The target is MraZ, a transcriptional regulator from Chlorobaculum tepidum. Its binding site spans several strands, the adjoining loops and a helical segment, and is rich in arginine, with a few acidic and nonpolar side chains among the positive charges.

Target sequence: MPGFIGREQHSVDEKGRLLIPARFRRRFLLQENDPATGAPSRSPVLYVFKADDGSLELYEPSVWSEKEQQLLKLSDFNPDERLLTTMIYARLDQTELDRSGRIALSREMLDHAGIVKDAVIIGANAKMTVWEPLRLERLLSDNASRFAPLANRYI

Starting design, a 66-residue minibinder: SEEIRRIAEELAKELGSEAAALQYLINVFMKMIDEAEEIGSPEARKLIEELIKLLDEADEEKSKFY

The predicted pose of the binder on its target:
């Protein structure tokens, strides 16, 4: 199944809810009912990570679990790694996808991202990221000259 | 979906663009869903399912402008 690809802008409503693009939601709906049983195979829950760059990262539980396994290996026996794990989990929260396709963003999440009304949702394959539109534009414009060197170095 | 597109084209004449018209429809559908959820009757639940389909159609049409 292809990952989350593309970007769209939606507004946060007065209750702090953000519509997830329909094309991203189809990934969840395809797995919501088990074809063998017809029963829902997965709760529509997303983990929300408050990233250092000011974005919110949205993960399906299975994707976060894989990331978590790698993080837990680093933290078991080293005080610095344990501190890092604590700081990571302090930035982690969860939300539910309601039947209209919206997620609730807490005040803390909105403040972290600087979101007042408009938000951009970007597919990043295994995850989605949520940005305040001007912060995203500023990030991209401030770092435009870095793309070619970075792509050449790591791709 | 053709019906949503036709309505959006008509609204675009007043709202300035098809994307703006589709966003308006999305907002209307979301508000109607919220109101129907407060009612909570079996009839309201059926209406919510129809509104979700319309919301999805409008959202997909809007995606064409990104």
């Amino acid at each position: 199944m292809p990952g989350f690809i593309g970007r769209e802008q939606h507004s946060v409503d007065e209750k702090g809810r953000l519509l997830i693009p329909a094309r991203f939601r189809r990934r969840f709906l395809l797995q919501e009912n088990d074809p063998a049983t017809g029963a829902p195979s997965r709760s529509p829950v997303l983990y929300v990570f408050k990233a250092d760059d000011g974005s919110l990262e949205l993960y399906e539980p299975s994707v976060w679990s894989e990331k978590e396994q790698q993080l837990l290996k680093l933290s078991d026996f080293n005080p610095d790694e344990r501190l890092l794990t604590t700081m990571i989990y302090a930035r982690l929260d969860q939300t539910e996808l309601d039947r209209s396709g919206r997620i609730a963003l807490s005040r803390e999440m909105l403040d972290h991202a600087g979101i007042v009304k408009d938000a951009v949702i970007i597919g990043a394959n295994a995850k989605m990221t949520v940005w305040e539109p001007l912060r995203l534009e500023r990030l991209l414009s401030d770092n435009a000259s870095r793309f070619a060197p970075l792509a050449n170095r790591y791709i | 979906s053709e019906e949503i597109r036709r309505i959006a084209e008509e609204l675009a004449k007043e709202l300035g663009s098809e994307a703006a018209a589709l966003q308006y429809l999305i907002n209307v559908f979301m508000k109607m869903i919220d109101e129907a959820e407060e009612i909570g009757s079996p009839e309201a639940r059926k209406l919510i399912e129809e509104l979700i389909k319309l919301l999805d159609e409008a959202d997909e049409e809007k995606s064409k402008f990104y």

The binder meets MraZ mainly through its second and third helices. All structures and binding outcomes here are computational estimates, and none has been measured. Each round mutates the working design, the best binder so far, and is compared with it.

## Round 1: p.Met30Ile

Binder Met30, in helix 2, rests against target Arg102. With isoleucine there, computed binding goes down sharply, and methionine stays. The model cannot place the variant reliably. Isoleucine branches right beside the backbone, so it may fit this spot poorly despite being similarly nonpolar.

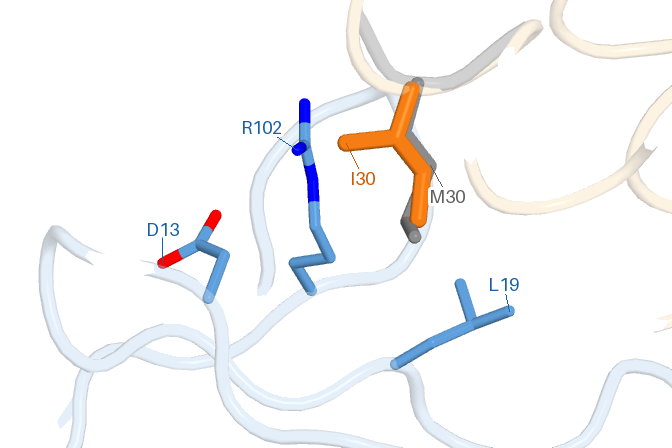
The p.Met30Ile mutation overlaid on the earlier pose, with the old side chain gray, the new one orange, and target Asp13, Leu19 and Arg102 blue. Only one of the repeated predictions is pictured each time, with dashes for its possible hydrogen bonds; the text follows the consensus of the predictions, so the two can differ.

## Round 2: p.Ile48Glu

Binder Ile48, in helix 3, only grazes target Arg99. The glutamate variant is expected to be a much weaker binder and is dropped. No dependable complex emerges. An acid near arginine looks attractive, but the nonpolar isoleucine may be needed to hold the binder's own helices together.

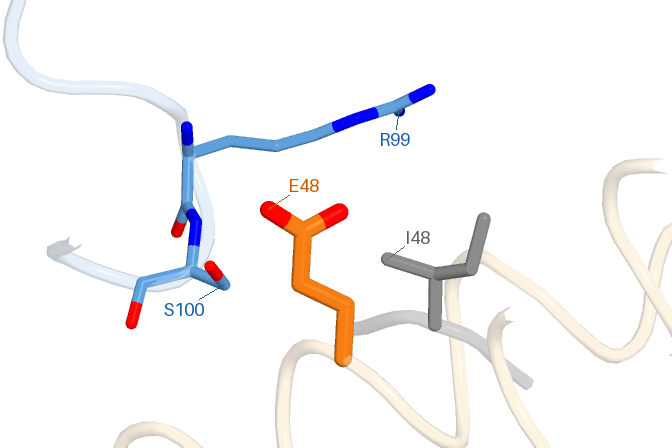
Overlay of p.Ile48Glu near target Arg99 and Ser100.

## Round 3: p.Glu60Arg/p.Lys62Glu

Both mutations reverse charges in helix 3, where Glu60 lies against target Arg26 in a salt bridge and Lys62 hydrogen-bonds to the backbone of target Gln9. By the model, the variant is less likely to bind, and neither mutation is kept. Its placement is uncertain. Repulsion between the new arginine and target Arg26 is plausible, though the two effects cannot be separated.

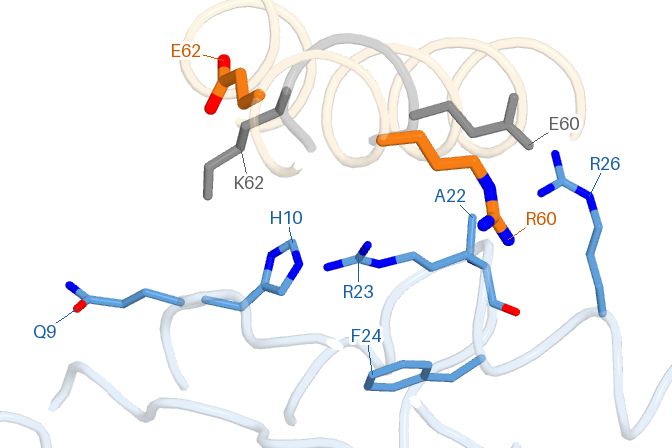
Overlay of p.Glu60Arg/p.Lys62Glu, with target Gln9, His10, Arg23 and Arg26.

## Round 4: p.Asp56Gln

Binder Asp56, in helix 3, forms a salt bridge with target Arg25. The modelled interface deteriorates badly with glutamine, so aspartate remains. The new contacts are unresolved, but a neutral amide cannot preserve the charge pair, and its extra length may also fit poorly.

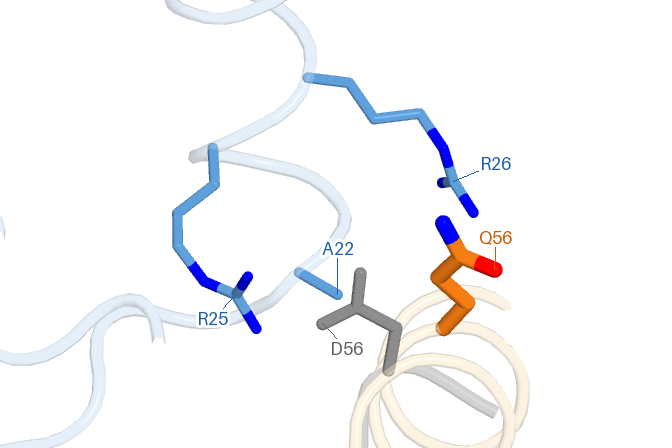
Overlay of p.Asp56Gln beside target Ala22, Arg25 and Arg26.

## Round 5: p.Met30Trp

Tryptophan replaces the binder methionine that leans on target Arg102. Computed binding falls steeply, and the working design is unchanged. The variant finds no convincing orientation on MraZ. A rigid indole is probably too bulky for a space occupied by a slender, flexible chain.

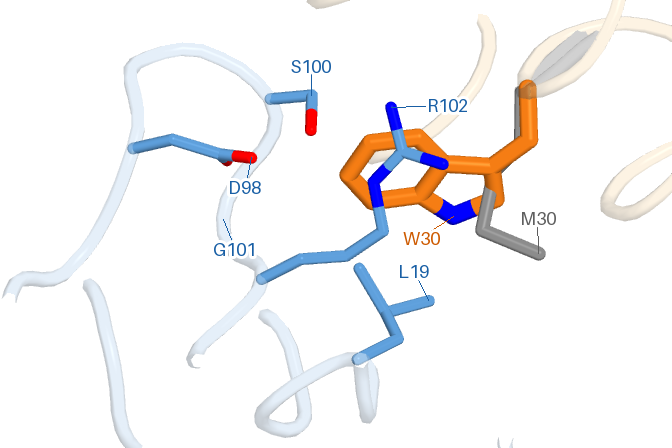
Overlay of p.Met30Trp among target Leu19, Ser100 and Arg102.

## Round 6: p.Arg45Val

Binder Arg45, in helix 3, makes no consistent contact with the target. The valine variant is far less likely to bind, by the model, and is set aside. It has no reliable docking position, and the contacts do not explain the loss. Valine's low helix propensity could be a factor.

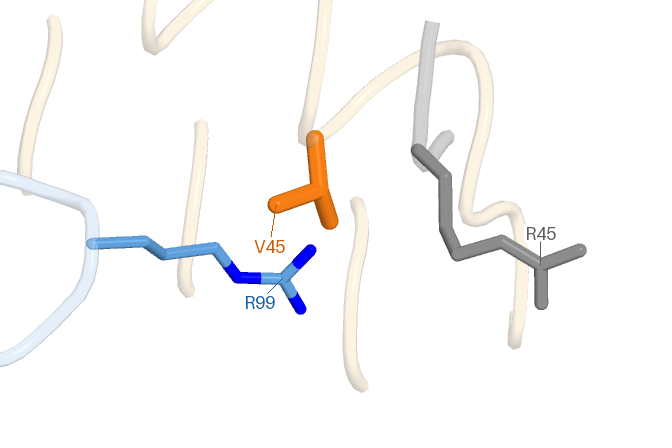
Overlay of p.Arg45Val with target Arg99.

## Round 7: p.Met30Arg/p.Leu55Asn

Binder Met30 touches target Arg102, while Leu55, in helix 3, sits against target Leu19 and Ser100. A much weaker binder is expected from this pair, which is discarded. The bound arrangement is unclear. Polar replacements probably disrupt the nonpolar contact around target Leu19, and Arg102 may repel the new arginine, but either mutation could dominate.

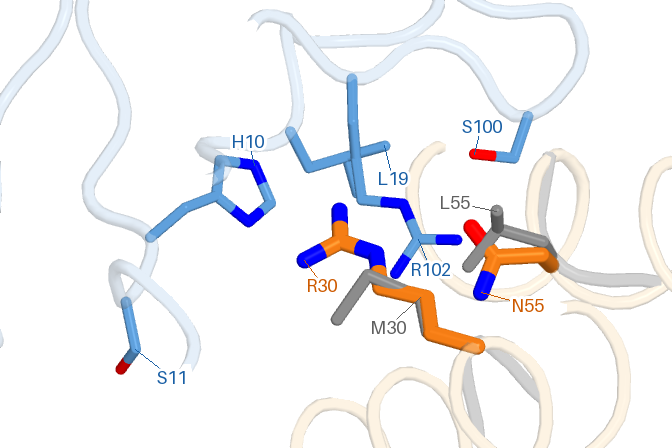
Overlay of p.Met30Arg/p.Leu55Asn around target His10, Leu19, Ser100 and Arg102.

## Round 8: p.Gln23Asn

Binder Gln23, in helix 2, brushes target Gln9 and His10. With the shorter amide, computed binding goes up, and this variant becomes the working design.

Asn23 has no persistent target contact of its own. However, binder Lys62 now lies against target His10 and hydrogen-bonds to it. The benefit may be indirect, with a smaller residue at position 23 leaving room for Lys62 to reach the histidine.

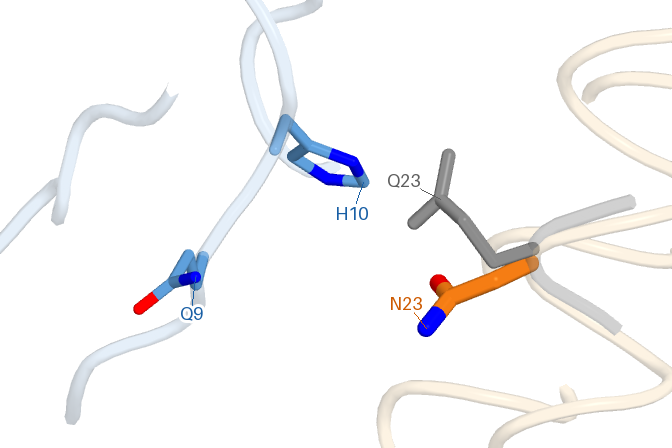
Close-up of p.Gln23Asn with target Gln9 and His10.

## Round 9: p.Asp56Gln/p.Asp59Ser

In the working design, Asp56 forms salt bridges with target Arg25 and Arg42. Binder Asp59, a turn along helix 3, also pairs with Arg25, touches target Pro21 and Ala22, and hydrogen-bonds to the Ala22 backbone, while sitting near the like-charged target Glu8.

The modelled interface deteriorates severely, so both aspartates stay. No trustworthy complex is predicted. Any relief of repulsion from Glu8 seems outweighed by the lost charge pairs. Since p.Asp56Gln was already damaging alone, the effect of the serine is unknown.

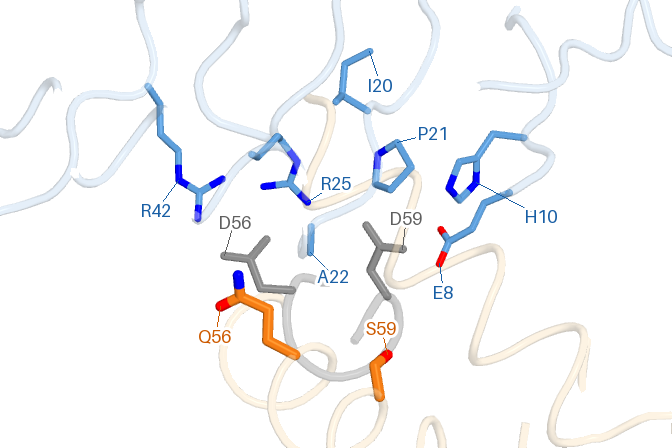
Overlay of p.Asp56Gln/p.Asp59Ser near target Glu8, Pro21, Ala22, Arg25 and Arg42.

## Round 10: p.Ile26Phe/p.Glu49Pro

Binder Ile26, in helix 2, lightly contacts target His10 and Leu19, and Glu49, in helix 3, just reaches target Arg99. The model makes this variant far less likely to bind, and it is not carried forward. Its contacts cannot be assigned with confidence. Proline may distort helix 3, phenylalanine may crowd the interface, or both.

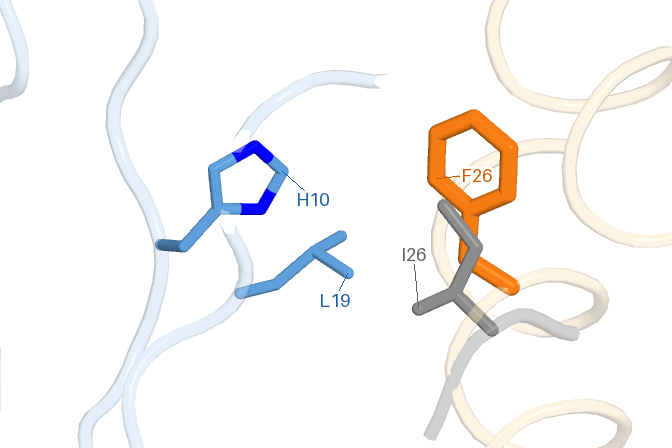
Close-up of p.Ile26Phe with target His10 and Leu19.

## Round 11: p.Asp56Glu

This mutation adds a methylene to the binder acid that pairs with target Arg25 and Arg42. Computed binding drops heavily, and Asp56 is retained. The model offers no firm placement. Because glutamate and glutamine both fare poorly, the position appears to depend on aspartate's short reach, and negative charge alone is not enough.

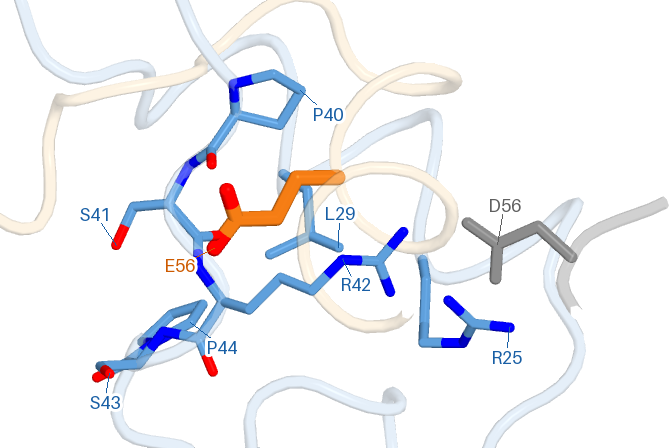
Overlay of p.Asp56Glu beside target Arg25, Leu29 and Arg42.

## Round 12: p.Ser63Ala

Binder Ser63, in helix 3, hydrogen-bonds to target Glu8 and touches target Arg23. With alanine, the design is expected to be a far weaker binder, so serine stays. The complex is poorly defined. Alanine generally suits a helix, which points to the missing hydroxyl and its hydrogen bonding as the likely cause.

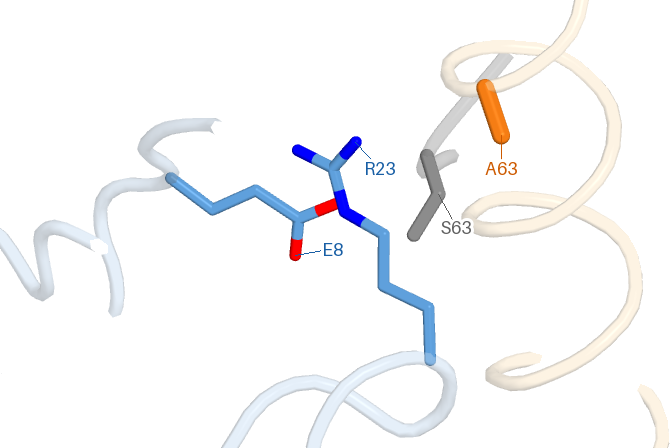
Overlay of p.Ser63Ala with target Glu8 and Arg23.

## Round 13: p.Asp34Glu

Binder Asp34, in helix 2, makes salt bridges with target Arg17 and Arg102, close to the negative charge of target Asp13. Lengthening it sends computed binding far down, and the mutation is dropped. The new geometry is unreliable. A longer acid may overshoot the arginines or come too near Asp13.

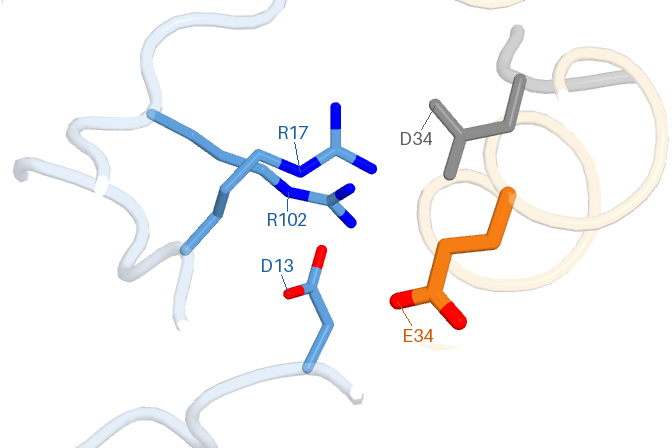
Close-up of p.Asp34Glu among target Asp13, Arg17 and Arg102.

## Round 14: p.Ile26Trp

Tryptophan replaces binder Ile26, which has only glancing contact with target His10 and Leu19. The modelled interface deteriorates greatly, and isoleucine is kept. The variant has no well-supported binding position. Light contact need not mean spare room, and the large ring probably crowds its neighbours, as phenylalanine may in round 10.

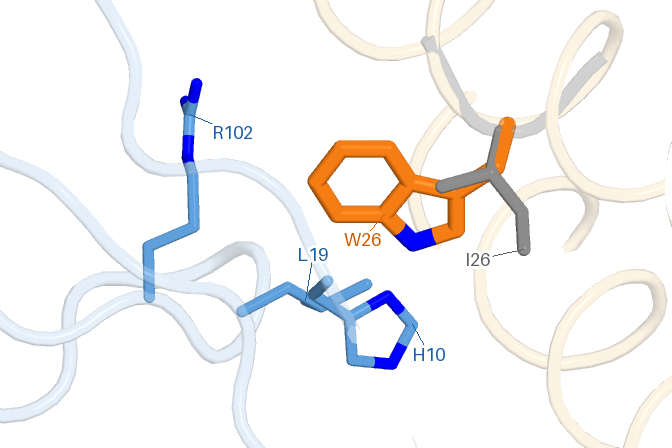
Overlay of p.Ile26Trp near target His10, Leu19 and Arg102.

## Round 15: p.Lys62Tyr

Binder Lys62 hydrogen-bonds to the backbone of target Gln9 and to target His10, against which it also rests. The tyrosine variant is expected to be a much stronger binder and becomes the working design, retaining Asn23.

Tyr62 keeps the bond to the Gln9 backbone and lies against target Glu8 and His10, although the hydrogen bond to His10 is gone. Binder Ile26 also settles against that histidine. The ring likely covers this strand with a broader, more rigid surface than lysine offers, while still allowing hydrogen bonding.

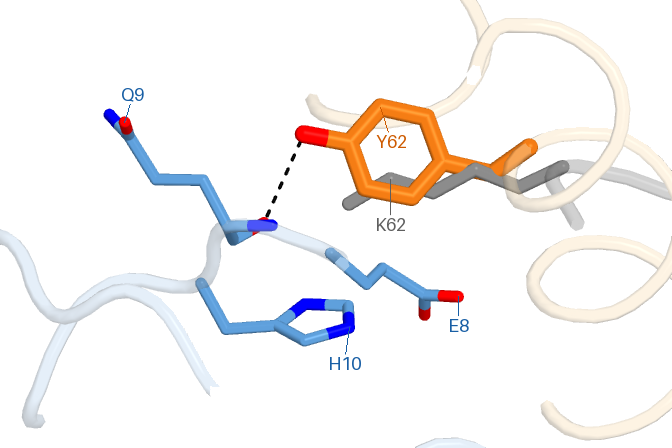
Close-up of p.Lys62Tyr with target Glu8, Gln9 and His10.

## Round 16: p.Met30Leu/p.Glu60Asp

In the working design, Met30 contacts target Leu19 and Arg102, and Glu60 forms a salt bridge with target Arg26. The modelled interface improves, and both mutations are carried forward.

Leu30 and Asp60 keep those same partners. Elsewhere, binder Ile33 gains contact with target Ser100 and binder Asp56 with target Ala22, while binder Asp59 loses its contact with target Pro21 and its salt bridge to Arg25. Leucine branches farther from the backbone than isoleucine and is much smaller than tryptophan, which may explain why it is accommodated. The shorter side chains may let the binder reseat a little, but neither mutation can be credited alone.

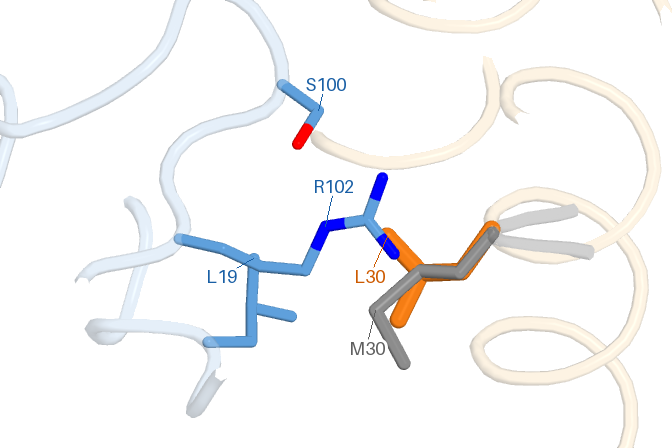
Close-up of p.Met30Leu with target Leu19, Ser100 and Arg102.

## The final design

The best design overall carries p.Gln23Asn/p.Met30Leu/p.Glu60Asp/p.Lys62Tyr. By the model, it is far more likely to bind than the starting design, and its interface is predicted with confidence.

Final sequence: SEEIRRIAEELAKELGSEAAALNYLINVFLKMIDEAEEIGSPEARKLIEELIKLLDEADDEYSKFY

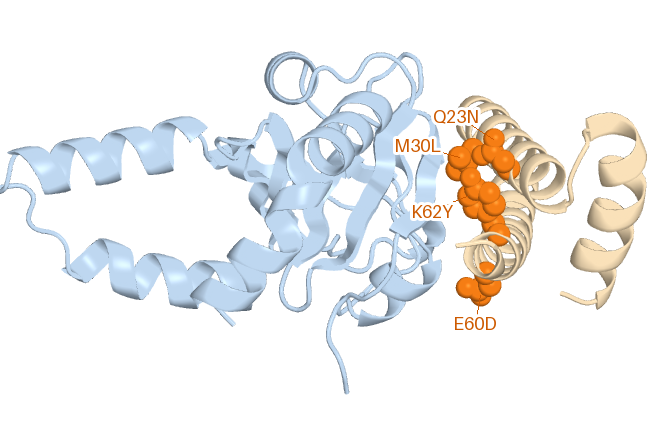
The whole final complex, with the target pale blue, the binder pale orange, and side chains that differ from the start as orange spheres.

## What MraZ wants from a binder

The predictions favor acids placed precisely against the target's arginines: binder Asp34 with Arg17 and Arg102, Asp56 with Arg25, and Asp60 with Arg26. Positions 34 and 56 strongly prefer aspartate to glutamate, whereas either acid makes the bridge at 60. Binder Glu37 also pairs with target Arg99, though its contribution is untested.

Medium-sized nonpolar side chains supply much of the remaining contact. Binder Leu30 and Leu55 cover target Leu19, binder Ile26 meets target His10, and binder Ile33, Ile48 and Ile52 line the target loop bearing Arg99 and Ser100. Along the target strand from Arg7 to His10, the model favors tyrosine at binder position 62, accompanied by the unmutated Tyr66, and the shorter amide at 23. Binder Ser63 and Asp59 add hydrogen bonds, in the final complex to target Arg23 and to target His10 and the Ala22 backbone, respectively.

The predictions argue against bulky rings at binder positions 26 and 30, isoleucine at 30, lengthening Asp34, lengthening or neutralizing Asp56, and removing the hydroxyl at 63. They also disfavor valine at 45 and glutamate at 48, so a residue with little target contact is not necessarily free to change.